A glutamate ringed by small residues, mostly alanines, stood out on the helical face where an antibody Fv was modelled against a UspA domain-containing protein from Roseobacteraceae. All structures and binding effects described here came from computation, and experiments might show something different.

Target sequence: MFKKIVVPIDMSHVDRLQKALRVAGNLAQTHDASICYVGVTTPMPSSVAHTPKEFEAKLAAFAEQEAGKYNIKTESHMIVSQDPAVQKDRELEKAISTLGADLVVMATHVPNATDYIWSGHGAHLAAHSDISVMLVRE

Starting Fv: VH: QVQLKESGPGLVAPSQSLSITCTVSGFSLKNFHINWIRQPPGKGLEWLGMIEDDGKLSYNSALKSRLSITKDNSKSQVFLKMNSLQTDDTARYYCARSFKLSSGRFVITYWGQGTLVTVSA VL: DIQMTQTTSSLSASLGDRVTISCRASHDVDGYLNWYQQKPDGTLKLLIYYASILNSGVPSRFSGSGSGTDYSLTISNLEQEDVATYFCQQIDELPLTFGGGTKLEIK

Predicted starting complex, target first:
């Protein structure tokens, strides 16, 4: 029985995560589990946010909308990374451990790796942790 | 669809107690925070207090001695009680849902329509 | 308590105008500042949170800016439906406190 689900989120491409989000929401509802949405940002401005504080506020608002949509408890966790391409797997593993997650649900997609900040990271996570990992092919 | 609706007594005599019920639909109270805000006629808004999803309470210190907020998750109802009413407690009373930022700050998002309470002899 | 001041209590403008409403906090609120619209019937809704983030479903003609103690709400291309009273609110600390409101009318 799962109690705490982590969903890595790409705030710039939420439209490409809809199946993974629905799977996670339904699982959380079924198991009476909570979801923590984990987002990665840099200190540099982006299309999503000009500052990490702005990104954090938008990520929290997203989590609130998902809580309403699935009638579940949600929270958000922001990772500020100087170099996501190098550090993201370690930062995600650290966040999952700190959050006490027992399941990670993440989207995977057929090739356009530049569109998904989390693409390919599911295999690494499953190999380097003892939590359950669900990969949802969109 | 998220909805909040206040139901109150309309008219209350001075020195008596006010009781208002906020009935919510479209979401579960166990997962969200509810605020009470009032607005005297022709004047601004005053935050009264909040009950968090887990039942944690926060009150406006100026009014704390007279306020009590409770809820019944199973009935989808939040209750405001205010004692020792005076005429300047005449206001439209609103309940409103908020969400919590990871920094611990709260953003009020959805408001009820408000209910007018008049305190008059 | 953090006091919020909207020195302009009433404002008249024409359809299509750009309108700016000001809000000042007694202490630095670090961008933890929201804007609300209250329609004449008393209905309230969130427009802007964290100084500049547009709430979902709010028209893009609304924008917010500012930092520290000074904040503003801008409405571009004013429409008849924008007739309302606008309140700023700080969320940096409890108690949550509101400005006195700015009533916007179309002349």
């Amino acid at each position: 029985m799962f109690k705490k689900i982590v969903v890595p989120i790409d705030m710039s491409h939420v439209d490409r995560l809809q199946k993974a989000l629905r799977v996670a929401g339904n699982l959380a509802q079924t198991h009476d589990a909570s979801i923590c949405y984990v987002g990665v940002t840099t200190p540099m401005p982006s299309s999503v946010a000009h500052t990490p504080k702005e990104f954090e506020a938008k990520l929290a608002a997203f989590a609130e909308q998902e809580a309403g949509k699935y009638n579940i408890k949600t929270e958000s966790h922001m990772i500020v990374s100087q170099d996501p391409a190098v550090q993201k797997d370690r930062e995600l593993e650290k966040a999952i451990s700190t959050l006490g997650a027992d399941l990670v649900v993440m989207a995977t997609h057929v090739p356009n790796a530049t569109d998904y900040i989390w693409s390919g990271h599911g295999a690494h996570l499953a190999a380097h942790s003892d939590i359950s990992v669900m990969l949802v092919r969109e | 669809q998220v909805q909040l609706k206040e139901s109150g007594p309309g008219l209350v005599a001075p020195s008596q107690s006010l009781s208002i019920t906020c009935t919510v639909s479209g979401f579960s109270l166990k997962n969200f925070h509810i605020n009470w805000i009032r607005q005297p006629p022709g004047k601004g808004l005053e935050w009264l207090g909040m009950i968090e999803d887990d039942g944690k309470l926060s009150y406006n210190s100026a009014l704390k001695s007279r306020l009590s907020i409770t809820k019944d998750n199973s009935k989808s109802q939040v209750f405001l009680k205010m004692n020792s009413l005076q005429t300047d407690d005449t206001a439209r009373y609103y309940c409103a849902r908020s969400f919590k930022l990871s920094s611990g700050r709260f953003v009020i998002t959805y408001w009820g329509q408000g209910t007018l309470v008049t305190v008059s002899a | 308590d953090i006091q919020m001041t909207q020195t302009t209590s009433s404002l008249s403008a024409s359809l299509g105008d750009r309108v700016t409403i000001s809000c000042r906090a007694s202490h630095d609120v670090d961008g933890y500042l929201n804007w609300y619209q209250q329609k004449p019937d008393g209905t309230l809704k969130l427009l802007i949170y964290y100084a500049s983030i547009l709430n979902s479903g709010v028209p893009s003609r609304f924008s917010g800016s500012g930092s520290g103690t000074d904040y503003s709400l801008t409405i571009s291309n004013l429409e008849q439906e924008d007739v309302a009273t606008y309140f700023c609110q700080q969320i940096d600390e409890l108690p949550l406190t509101f400005g006195g409101g700015t009533k916007l009318e179309i002349k």

Residues are numbered sequentially along each chain, not by an antibody scheme, and those of the binder are marked VH or VL. The glutamate, target E64, formed a salt bridge with VH R97 and was flanked by VH F32 and VH F99. Toward the start of the helix, VL residues covered target K53, E54, A57 and K58, while CDR-H3 reached E56. Beyond its other end, CDR-H1 met the target loop of N71, I72 and K73. Each mutant was compared with the parent, meaning the best design up to that point.

VH R97->K was predicted to impair binding severely. The arginine, at the base of CDR-H3, had paired with target E64, and the lysine made a salt bridge to the same residue, so the contacts alone did not explain the loss. Possibly the flat guanidinium group, with its several hydrogen-bond donors, held the carboxylate or the surrounding loop in a way that a single amine could not.

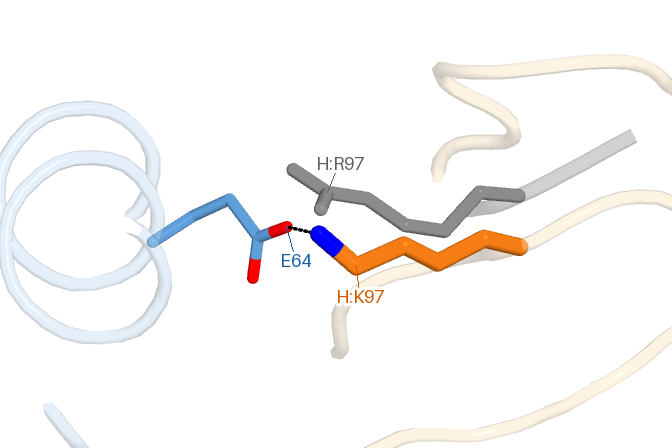
VH R97->K beside target E64, with the old side chain in gray, the new one in orange and the target in blue. Each close-up shows one of several predicted models, with close polar atoms joined by dashes; some don't hold up in repeat predictions, and the text doesn't count them.

With VH L101->P, predicted binding was far weaker. The leucine in CDR-H3 had rested against target A57, whereas the mutant could not be placed reliably on the target. Proline restricts the backbone and lacks an amide hydrogen, so it may have distorted the stretch that also presented VH S102 and S103 to target E56.

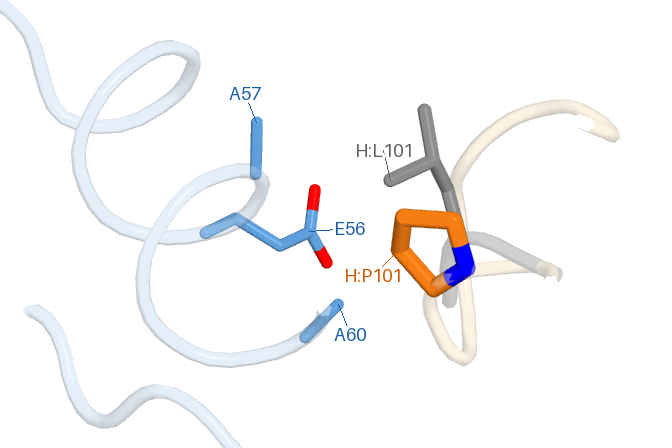
VH L101->P with target E56, A57 and A60.

VH F32->R was expected to reduce affinity sharply. This CDR-H1 phenylalanine had lain over target E64, A67 and G68, and no dependable binding geometry emerged with arginine. Alanine and glycine leave a shallow, exposed patch on a helix, which probably suited a nonpolar ring better than a flexible cation, even with a glutamate nearby.

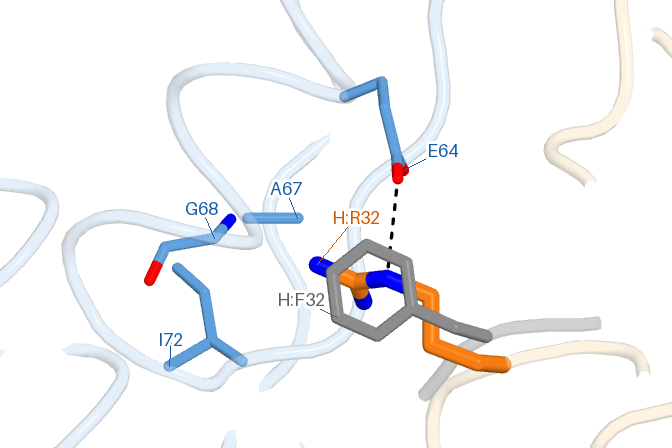
VH F32->R with target E64, A67, G68 and I72.

Predicted affinity was much lower for VH S28->K. The CDR-H1 serine had hydrogen-bonded to target N71 through both backbone and side chain; with lysine, the arrangement of the complex became uncertain. A short hydroxyl group may have matched the distance to the asparagine, which a long charged chain would overshoot.

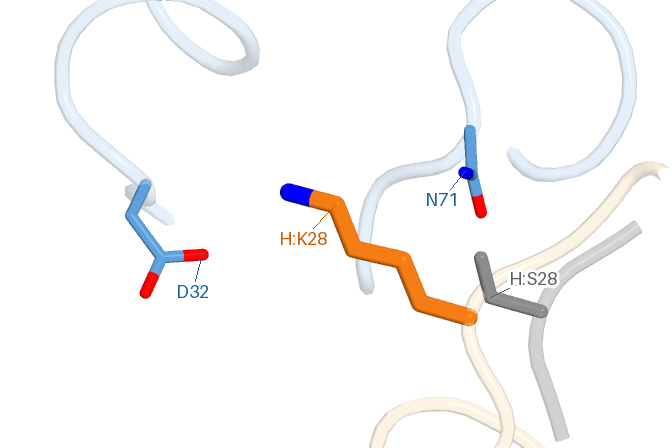
VH S28->K near target D32 and N71.

The edit VH N31->D was predicted to diminish binding greatly. In the parent, this CDR-H1 asparagine hydrogen-bonded to target N71 and lay against I72 and K73. The mutant had no well-defined placement. Aspartate is almost the same shape, but it carries a charge and its side chain cannot donate a hydrogen bond. The neutral amide therefore seemed more useful than any attraction to target K73.

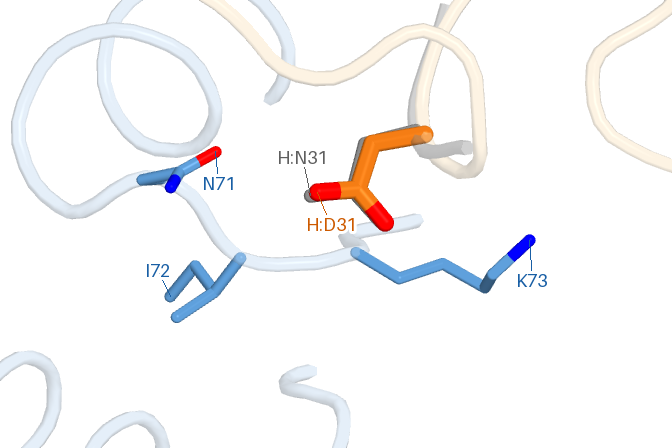
VH N31->D, laid onto the parent's pose, with target N71, I72 and K73.

In CDR-L2, VL Y50->D gave far weaker predicted binding. The tyrosine had spread across target K53, E54 and A57, and without it the Fv found no convincing position. Aspartate removed a broad packing surface and would have put negative charge near target E54, either of which could have been costly.

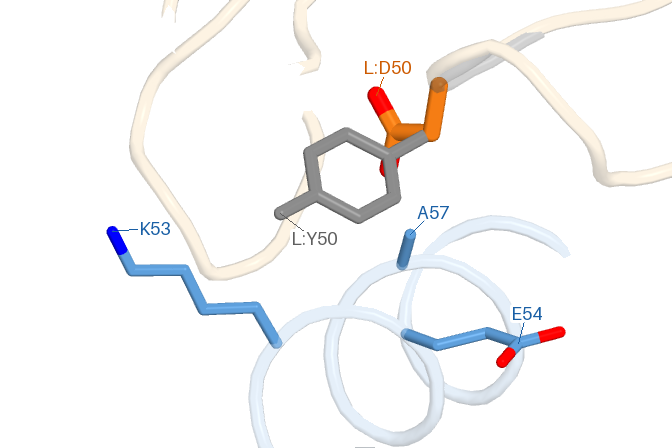
VL Y50->D, superimposed on the parent's pose, with target K53, E54 and A57.

The double mutant VH F32->H + VH S102->N was predicted to impair binding heavily. The phenylalanine had covered target E64, A67 and G68, while the CDR-H3 serine had packed against E56 and hydrogen-bonded to it. The modelled complex was too uncertain for new contacts to be read. A more polar ring or a bulkier loop residue might have been responsible, but the two effects could not be separated.

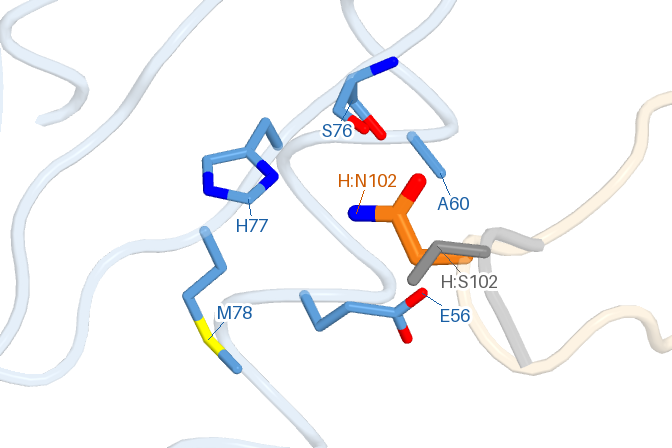
VH S102->N, laid onto the parent's pose, with target E56, A60, S76, H77 and M78.

For VH F99->H, predicted affinity was far lower. The CDR-H3 phenylalanine had sat on target A60, A61 and E64, and the histidine mutant lacked a trustworthy fit. Imidazole is smaller and more polar than a phenyl ring, and it was probably a poor cover for two alanine methyl groups. The starting design remained the parent.

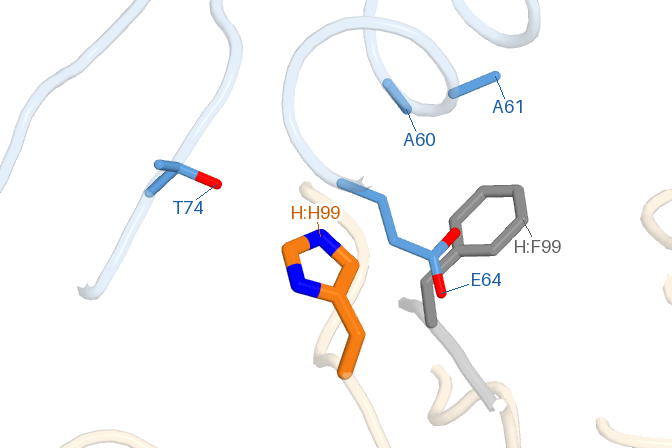
VH F99->H with target A60, A61, E64 and T74.

VH F99->Y + VL L94->R was predicted to improve binding, and this mutant became the parent. Tyrosine kept the packing on target A60, A61 and E64, consistent with a preference for a six-membered ring. VL position 94, in CDR-L3, made no lasting target contact before or after. Elsewhere, VH S103 and VL Y32 gained hydrogen bonds to target E56, and VL D30 added packing against target K53. VH L101 lost its packing on target A57, as did VH S102 on E56. The tyrosine was the edit in direct contact, but neither was tested alone, so the gain belonged to the pair.

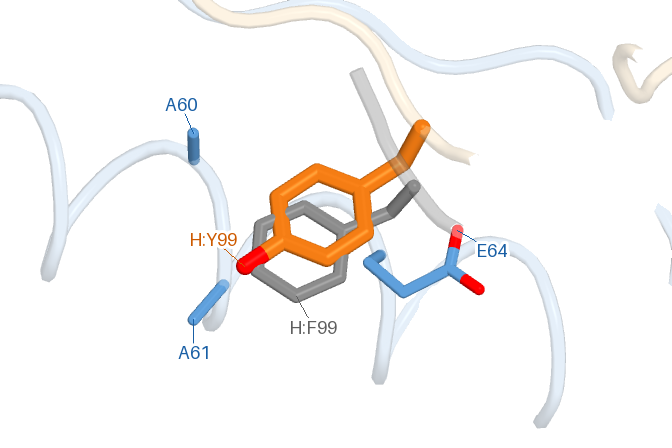
VH F99->Y with target A60, A61 and E64.

VH S28->Y was expected to reduce affinity, and it was not kept. The backbone hydrogen bond to target N71 survived, but the side-chain bond gave way to packing by the ring. Taken with the lysine mutant, this suggested that a small, well-placed polar group mattered more here than added surface.

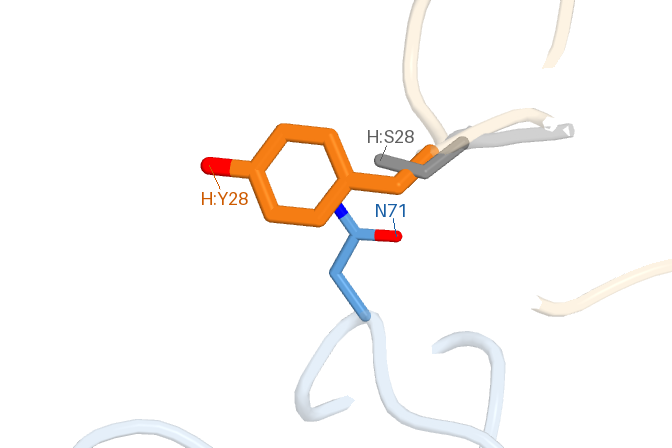
VH S28->Y beside target N71.

With VH K30->A + VH L101->M, predicted binding was essentially unchanged, and the parent was retained. Methionine packed against target E56, A57 and A60, which the leucine had only grazed in this parent. In CDR-H1, alanine gave up the lysine's salt bridge to target D32 and merely brushed K73, and VH S28 lost a hydrogen bond to target N71. Better packing may have offset the lost polar contacts, although both edits could also have been nearly neutral.

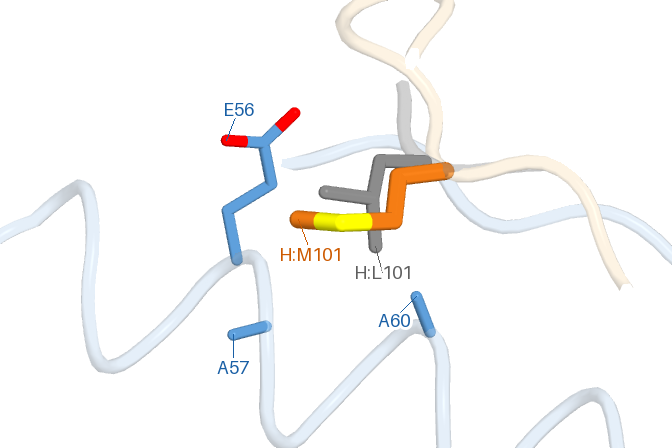
VH L101->M with target E56, A57 and A60.

VH Y99->K was predicted to diminish binding drastically. The ring that had covered target A60, A61 and E64 was gone, and no reliable complex was obtained. Lysine could in principle have paired with the glutamate, but the result, like that for histidine, pointed to a need for a broad, largely nonpolar face.

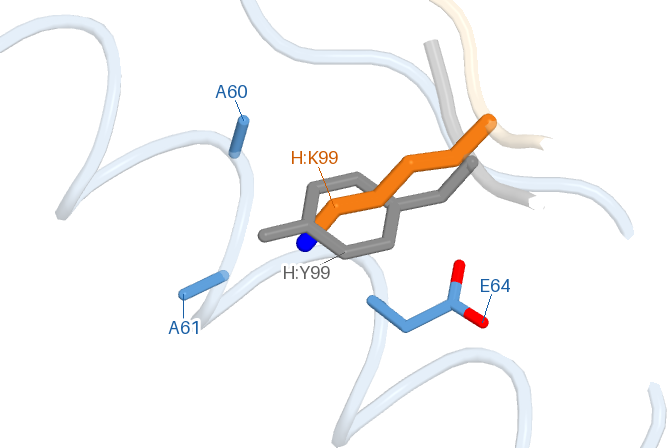
VH Y99->K with target A60, A61 and E64.

Predicted affinity was higher with VH D53->S, which was carried forward. The CDR-H2 aspartate had packed against target K73 and formed a salt bridge with it, whereas serine made only glancing contact. The contacts thus offered no explanation for the gain. One possibility was that the ion pair had not repaid the cost of stripping water from the carboxylate, particularly with other acidic residues beside it in the loop.

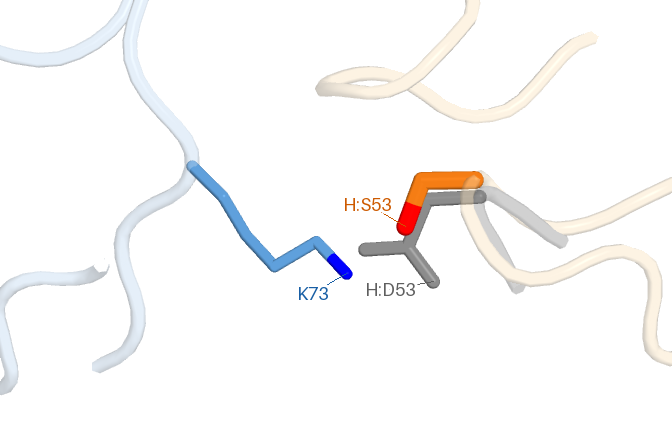
VH D53->S beside target K73.

VH L101->I was predicted to boost binding and was also kept. In this parent the leucine lay against target E56 and A60; isoleucine settled on A57 instead. At the same time, VH S102 and S103 lost hydrogen bonds to target E56. The β-branched side chain may have fitted the alanine better or steadied CDR-H3 without the backbone restriction of proline, though the contacts did not establish why the exchange was favorable.

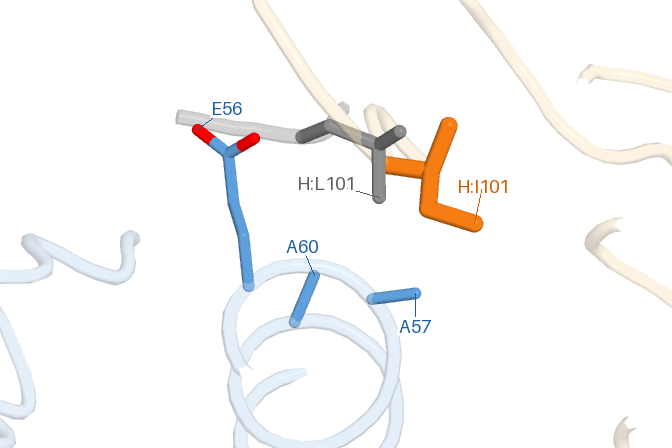
VH L101->I with target E56, A57 and A60.

The best design overall carried VH D53->S + VH F99->Y + VH L101->I + VL L94->R. Its predicted binding was far stronger than that of the starting Fv, and its interface was modelled with confidence.

Final Fv: VH: QVQLKESGPGLVAPSQSLSITCTVSGFSLKNFHINWIRQPPGKGLEWLGMIESDGKLSYNSALKSRLSITKDNSKSQVFLKMNSLQTDDTARYYCARSYKISSGRFVITYWGQGTLVTVSA VL: DIQMTQTTSSLSASLGDRVTISCRASHDVDGYLNWYQQKPDGTLKLLIYYASILNSGVPSRFSGSGSGTDYSLTISNLEQEDVATYFCQQIDERPLTFGGGTKLEIK

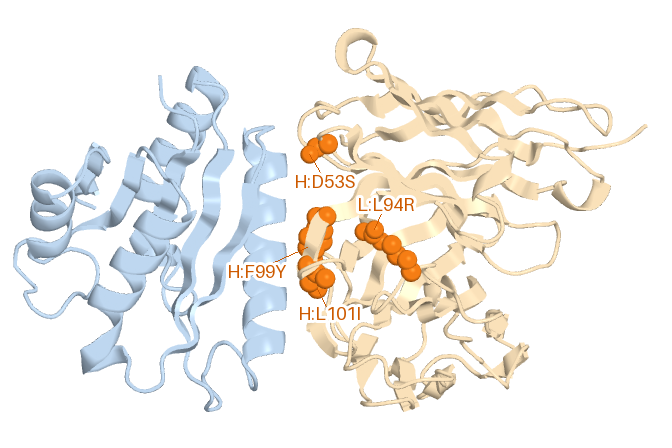
The whole final complex, with the target in pale blue, the binder in pale orange and the side chains that differ from the start as orange spheres.

The predictions favored a binder that covered the small residues of the target helix with aromatic rings: phenylalanine at VH 32 against target E64 and A67, tyrosine or phenylalanine at VH 99 over A60, A61 and E64, and tyrosine at VL 50 across K53, E54 and A57. An aliphatic side chain suited VH 101, with isoleucine on target A57 preferred to leucine. The polar requirements were specific, with arginine at VH 97 for target E64, and serine at VH 28 and asparagine at VH 31 for target N71. Salt bridges from VH K30 to target D32 and from VL D30 to target K53, with packing by VL Y49 and VL I53, completed the interface, though none was tested in isolation.

The predictions disfavored charged residues in place of the rings, histidine at VH 99, proline at VH 101 and large side chains at VH 28, as well as the seemingly conservative lysine at VH 97 and aspartate at VH 31. Nor did they reward every polar contact: a small neutral residue at VH 53 was preferred to a salt bridge with target K73, and hydrogen bonds to target E56 could be given up while predicted affinity rose.